Scientist: Which surface of the mRNA interferase YafQ does this nanobody cover?

Colleague: In the model, it covers a strand near the target's N-terminus and the neighboring helices, where hydrophobic side chains lie among lysines.

Scientist: The target sequence is: MLKIRYSSAFKKDLKPFQHDKSAISVINTVLKLLVTGKPLPREYKEHSLKGNYIGYLECHGKPDLLLIYKRTEQEVFLYRVGSHAKLFKL

The starting nanobody is: EVQLVESGGGLVQPGGSLTLSCAASGFTVEDYTMAWYRQAPGKKRELVAGIIPFGMTFYMDSVKGRFTISRDNAKNSVYLQMNSLRAEDTAVYYCAAEDGSRPTEPYWGQGTLVTVSS

Backbone model:
Amino acid sequence: MLKIRYSSAFKKDLKPFQHDKSAISVINTVLKLLVTGKPLPREYKEHSLKGNYIGYLECHGKPDLLLIYKRTEQEVFLYRVGSHAKLFKL
Amino acid sequence: EVQLVESGGGLVQPGGSLTLSCAASGFTVEDYTMAWYRQAPGKKRELVAGIIPFGMTFYMDSVKGRFTISRDNAKNSVYLQMNSLRAEDTAVYYCAAEDGSRPTEPYWGQGTLVTVSS
Repeated sequence: MLKIRYSSAFKKDLKPFQHDKSAISVINTVLKLLVTGKPLPREYKEHSLKGNYIGYLECHGKPDLLLIYKRTEQEVFLYRVGSHAKLFKL
Repeated sequence: EVQLVESGGGLVQPGGSLTLSCAASGFTVEDYTMAWYRQAPGKKRELVAGIIPFGMTFYMDSVKGRFTISRDNAKNSVYLQMNSLRAEDTAVYYCAAEDGSRPTEPYWGQGTLVTVSS
């Protein structure tokens, strides 16, 4: 089981979702999969990012709910979570 | 100074229940990833359950559905409710605090012994 780390931005990103049971459930399911160190199921559409997020991976928890992260053999670093518009705007 | 004090360990029969408590001082539990680890004699310390600052929880597979981690921010404490206990759950249980926003070593408590035996 990999260690979970997170950015201050991830902490802020989660606050709007704290009462959204569907979003919280999906995020928790993805985190449980990520800490195993095994590949995500194809339905999560994991892929590499470019530009301002170079070096990060993205997956889709559900339509328009994305997680941006890095994974090594030792840890999962959670960088951002949210809608496509929020994460790729500005 | 950071301190983590575990309590609630003891002897219990298979199928029984225990609640472990971890009282924290020197930091706010809500701001840390709080976790329970366990170590049986001759085995590696293993992550049992955790709760990140925003309340999302995670569990090792063998304890899912049986153990529940929770947090009481007003008491600055974390709990592990252990139900349907089995002999293989026998271990010293440790509370740990990890600042997930910085690459630092966890703070550790002293541990509390749980023995599951008939």

Colleague: Numbering runs sequentially along each chain, not by an antibody scheme. Every structure and binding effect we discuss comes from prediction, not from laboratory measurement.

Scientist: Tell me whether D31Y+G100I+T104W, in the binder's CDR1 and CDR3 loops, leaves binding better or worse than at the start.

Colleague: The starting design has no reliable placement on the target, so what its residues touch is unknown. Predicted binding is worse. This candidate cannot be placed either, and no single mutation can be blamed.

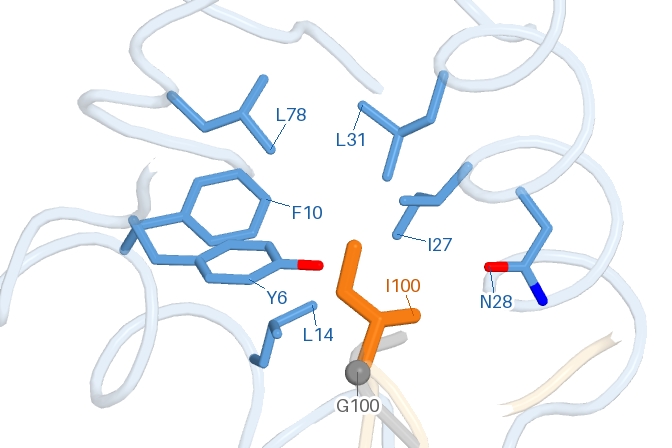
G100I near target Tyr6, Phe10 and Leu14, with the earlier binder overlaid on the new pose (old side chain gray, new orange, target blue). Throughout, dashed lines are the polar contacts of just the one model drawn; a bond that most other predictions lack is treated as absent in the text.

Scientist: How does S101I, in CDR3, fare against the start?

Colleague: About equally, by prediction, so it is set aside. It does adopt a credible pose, with Ile101 against target Tyr6 and Ser8 and a backbone hydrogen bond to target Arg5. Plausible contacts need not mean a gain.

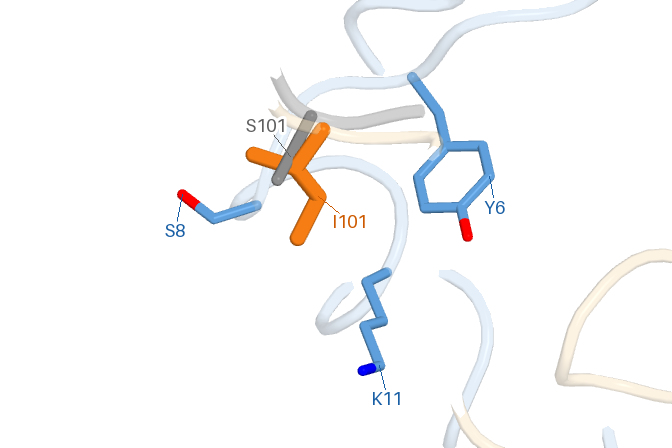
S101I beside target Tyr6, Ser8 and Lys11.

Scientist: What's the likely effect of F58Y, which adds a hydroxyl in CDR2?

Colleague: Likely no real change in predicted binding. The pose stays uncertain, so I cannot say what the hydroxyl meets.

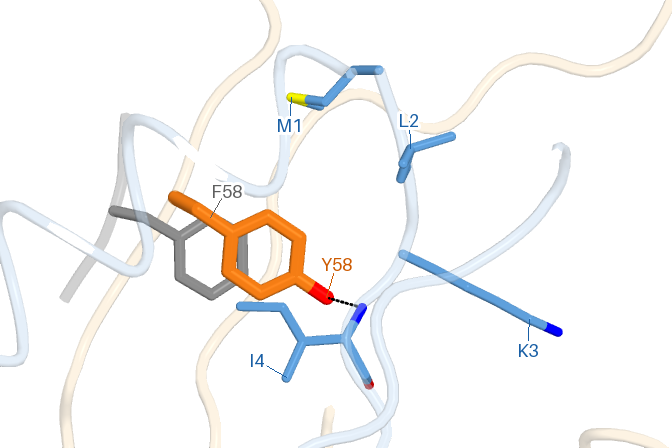
F58Y with target Met1, Leu2, Lys3 and Ile4.

Scientist: Does G100D, in CDR3, make the association less stable?

Colleague: Yes, the modelled association is less stable. No dependable contacts explain it, though glycine may allow a loop shape that aspartate resists.

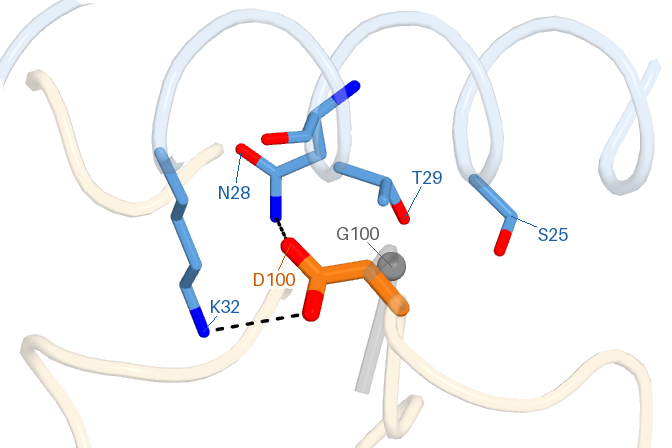
G100D near target Asn28, Thr29 and Lys32, with the earlier binder overlaid on the new pose.

Scientist: Is P53F+E98D, spanning CDR2 and CDR3, expected to increase affinity?

Colleague: No change is expected, and the start remains the best design so far. A defined pose does appear: Phe53 rests against target Tyr6, Phe10, Lys11 and Leu14, while Asp98 forms salt bridges with target Lys3 and Arg5. The chemistry looks suitable, leaving the lack of gain unexplained.

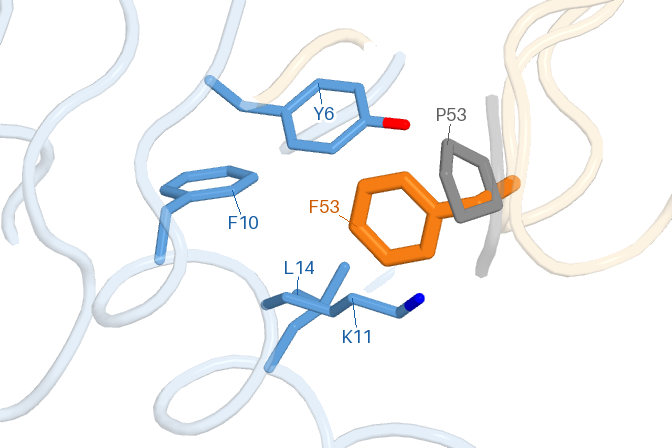
P53F among target Tyr6, Phe10, Lys11 and Leu14.

Scientist: Is it correct that F54D+T57L+P103Y, in the same two loops, outperforms the start?

Colleague: No, it is predicted to underperform. Trading an aromatic ring for a charge could cost packing, but with three mutations and no trustworthy pose, that is conjecture.

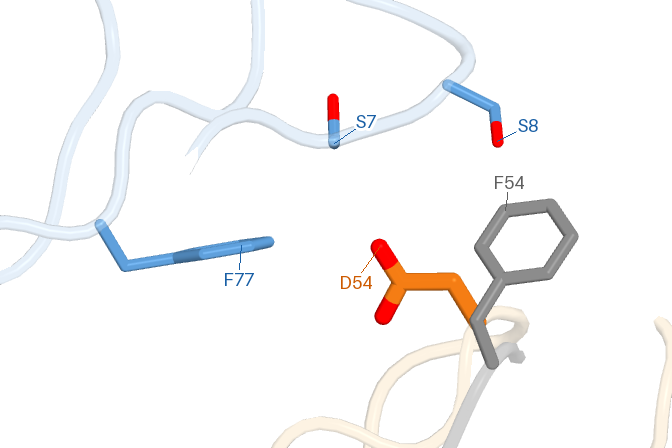
F54D near target Ser7, Ser8 and Phe77, with the earlier binder overlaid on the new pose.

Scientist: Tell me whether F58Y+E98D leaves binding better or worse.

Colleague: Neither; computed binding looks about equal. Both mutations are conservative, and the binder's placement remains unresolved.

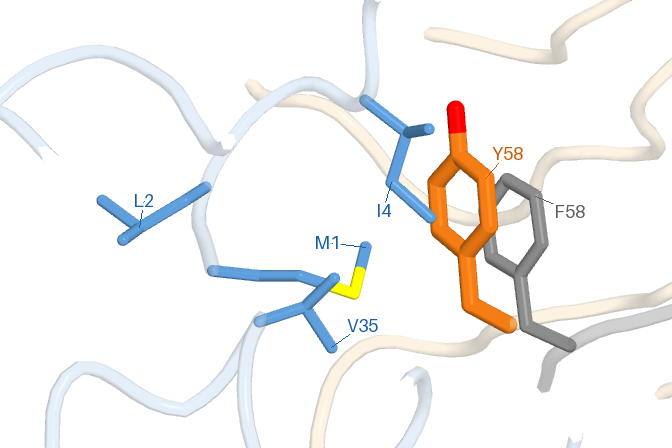
F58Y alongside target Met1, Leu2, Ile4 and Val35.

Scientist: How does G100L fare?

Colleague: Worse in the prediction, again without a settled pose. A hydrophobic and a charged replacement both lose, which suggests that the trouble is having a sizable side chain here.

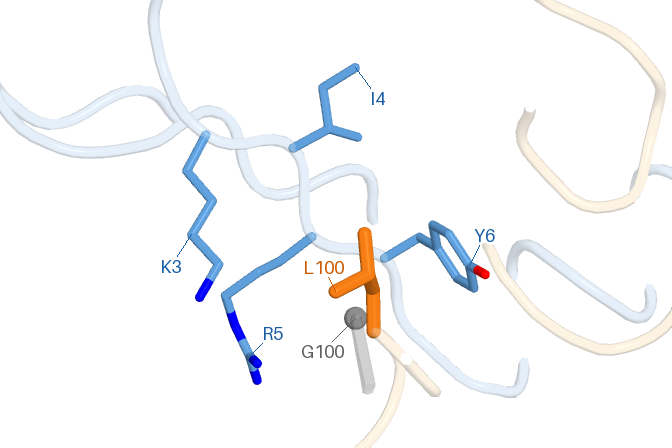
G100L beside target Lys3, Ile4, Arg5 and Tyr6.

Scientist: What's the likely effect of P53N+F54L, at adjacent CDR2 positions?

Colleague: Likely a loss, according to the model. The candidate adds a polar group and removes an aromatic ring, but its pose is too doubtful to show which matters.

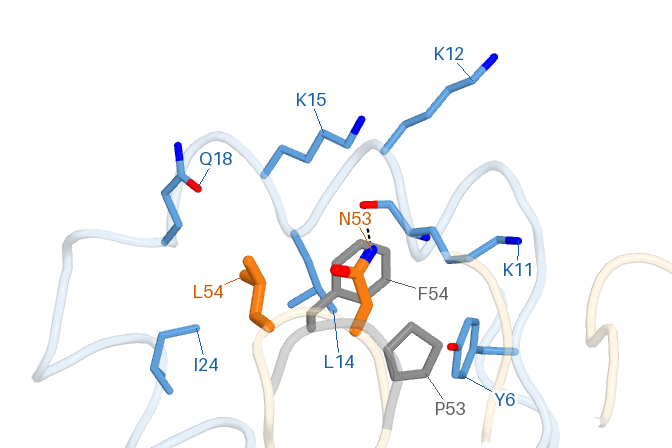
P53N+F54L with target Tyr6, Lys11, Leu14, Lys15 and Gln18.

Scientist: Does F54D+M56I, also in CDR2, destabilize the association?

Colleague: Yes, it is predicted to. There are no reliable contacts to read. Both candidates carrying Asp54 lose, although neither isolates it.

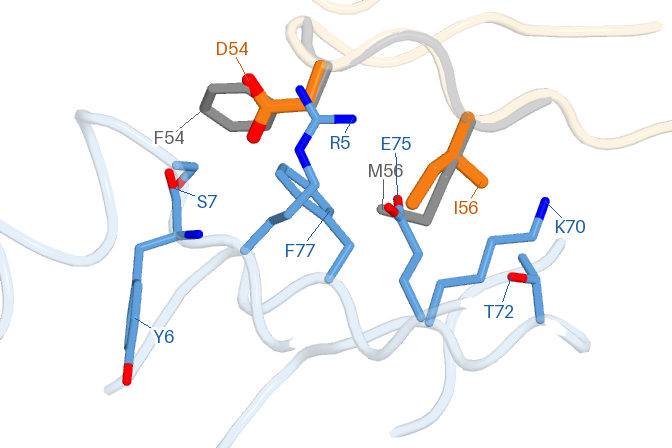
F54D+M56I near target Arg5, Tyr6 and Phe77, with the earlier binder overlaid on the new pose.

Scientist: Is P53L expected to increase affinity?

Colleague: Yes, a large increase is expected, making this the best design so far. The binder now has a well-defined pose, with Leu53 nestled against target Tyr6, Phe10, Lys11 and Leu14. Leucine probably suits this largely hydrophobic patch between strand and helix. Phenylalanine reaches the same residues without a gain, so shape may matter, though that candidate also carries E98D.

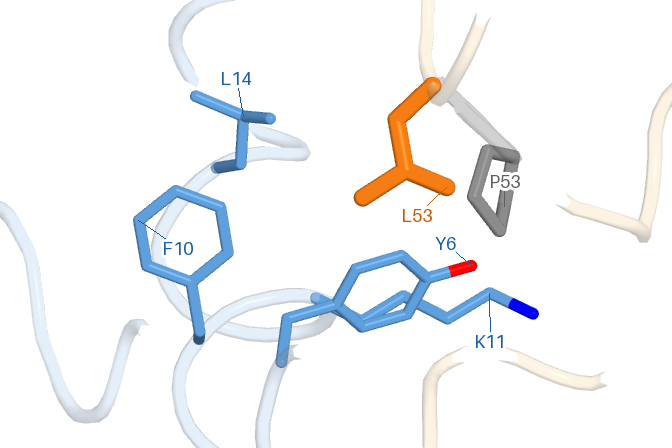
P53L among target Tyr6, Phe10, Lys11 and Leu14.

Scientist: Building on that design, is it correct that L53V+M56N+R102D outperforms it?

Colleague: Beforehand, Leu53 occupies that patch, binder Met56 lies against target Ile24, Ile27, Asn28 and Leu31, and binder Arg102 only grazes target Arg5. The candidate is predicted to underperform by a wide margin, and its placement becomes uncertain. Shortening one hydrophobic side chain and making another polar plausibly undermines the packing, but the three effects cannot be separated.

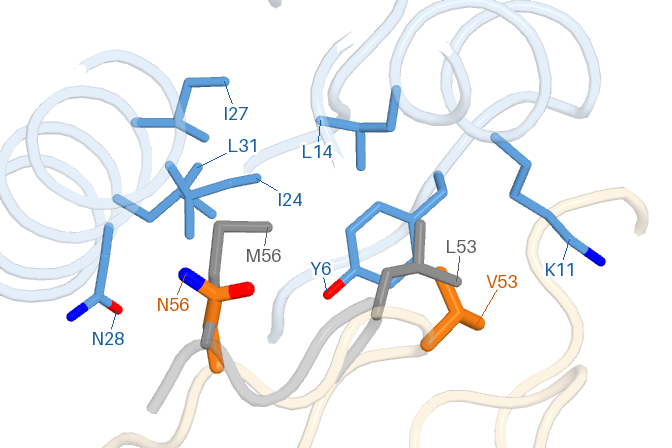
L53V+M56N with target Tyr6, Leu14, Ile24, Ile27 and Leu31.

Scientist: Tell me whether G100M leaves binding better or worse than in the best design so far.

Colleague: Binder Gly100 shares a backbone-to-backbone hydrogen bond with target Tyr6. With methionine, predicted binding is far worse. Met100 touches target Arg5 and Tyr6, but that bond is gone, and binder Phe54 loses contact with target Ile24. Glycine probably lets the loop lie close against the strand, which fits the aspartate and leucine results too.

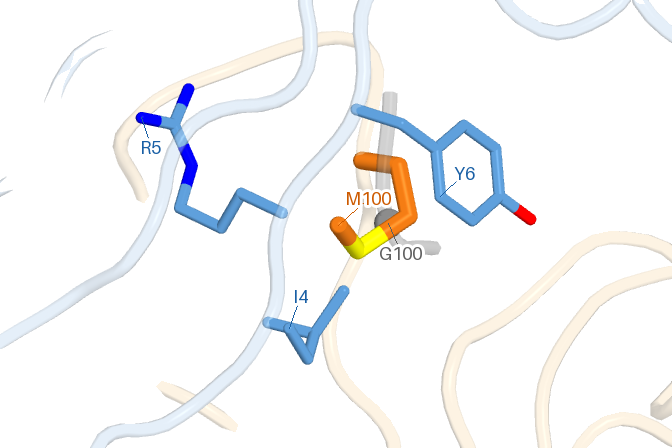
G100M beside target Ile4, Arg5 and Tyr6.

Scientist: How does F54Y+F58Y fare against the P53L design?

Colleague: Binder Phe54 leans on target Leu14, Lys15, Gln18 and Ile24, and binder Phe58 on target Met1, Ile4 and Val35. The candidate fares better in the model, so both mutations carry forward. Each tyrosine keeps the same neighbors, so the contacts do not explain the gain. A hydroxyl may suit the polar rim at target Lys15 and Gln18. F58Y alone is neutral in the starting design, but that different background cannot settle the credit.

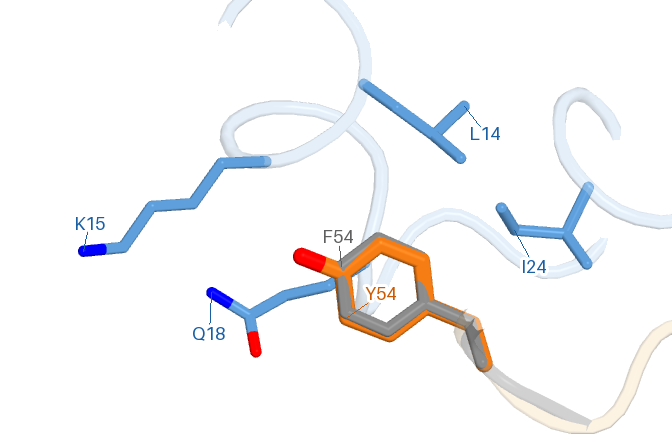
F54Y against target Leu14, Lys15, Gln18 and Ile24.

Scientist: What's the likely effect of adding Y58M+E98D+S101I?

Colleague: In the binder, Tyr58 touches target Met1, Ile4 and Val35, and Glu98 forms a salt bridge with target Lys3. Ser101 bonds backbone to backbone with target Tyr6 and touches target Ser8. A gain is predicted, and this becomes the best design so far.

Met58 keeps the ring's partners and adds target Leu31 and Lys32, perhaps because a flexible chain follows the helix more closely. Asp98 retains the salt bridge, while Ile101 rests on target Tyr6 and makes a backbone hydrogen bond to target Arg5. Nearby, binder Asp99 gains a backbone hydrogen bond to target Tyr6, and binder Pro103 meets target Arg5, although binder Leu53 loses target Phe10. The gain belongs to the three mutations together.

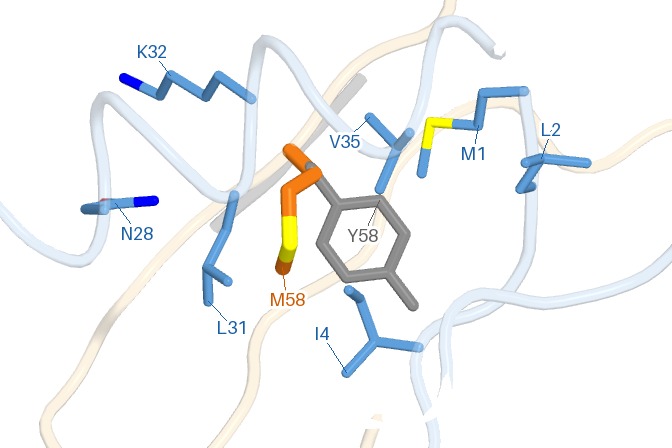
Y58M with target Met1, Ile4, Leu31, Lys32 and Val35.

Scientist: Does G50Y+Y54L+D99S make that design's association less stable?

Colleague: Binder Gly50, in CDR2, just brushes target Met1. Tyr54 covers target Leu14, Lys15, Gln18 and Ile24, and Asp99 has its bond to target Tyr6. Yes, the modelled association becomes far less stable, so these mutations are dropped.

Tyr50 contacts target Met1 and hydrogen-bonds to the backbone of target Leu2. Leu54 meets target Leu14 and Ile27, with a backbone hydrogen bond to target Asn28, and Ser99 makes one to target Lys11. Other contacts appear, but binder Leu47, Leu53 and Met56 lose target Lys3, Leu14 and Ile24, respectively. The binder seems to shift, exchanging established packing for a poorer fit.

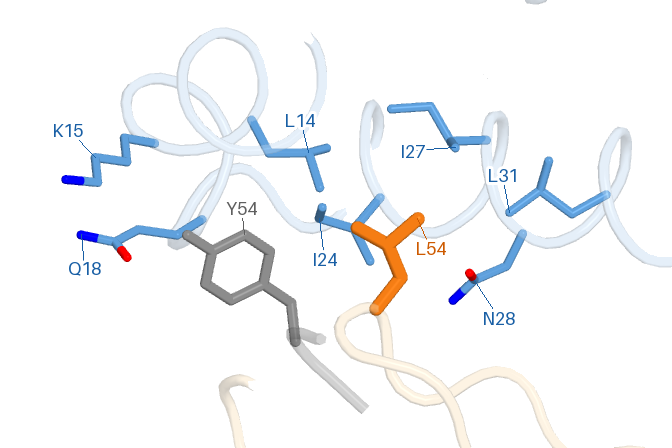
Y54L with target Leu14, Lys15, Gln18, Ile27 and Asn28.

Scientist: Which design is best overall?

Colleague: The one carrying P53L+F54Y+F58M+E98D+S101I, predicted to bind far better than the start. Its sequence is: EVQLVESGGGLVQPGGSLTLSCAASGFTVEDYTMAWYRQAPGKKRELVAGIILYGMTMYMDSVKGRFTISRDNAKNSVYLQMNSLRAEDTAVYYCAADDGIRPTEPYWGQGTLVTVSS

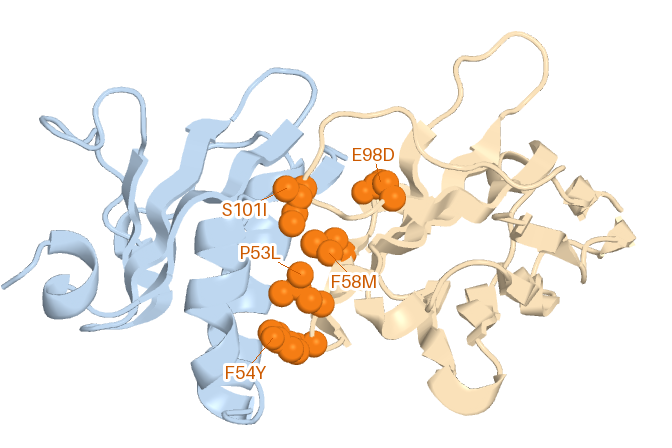
The whole final complex, with the target pale blue, the binder pale orange and side chains that differ from the start as orange spheres.

Scientist: So what does this target want from a binder?

Colleague: The predictions favor a largely hydrophobic CDR2 against the helices. Leucine at binder position 53, on target Tyr6 and Leu14, has the clearest support. Evidence from combined mutations points to an aromatic ring at 54, preferably tyrosine, and flexible methionines at 56 and 58.

Along the strand, they favor backbone hydrogen bonds from binder positions 99 to 101, with glycine at 100, plus an acidic residue at 98 facing target Lys3. The framework also takes part, though no candidate varies it: binder Leu47 and Met60 touch target Met1, and binder Asp61 pairs with target Lys38.

They argue against replacing binder Gly100 and, less directly, against aspartate or leucine at 54, asparagine at 53 or 56, and bulk at 50. New contacts appear to help only when most of the central packing survives.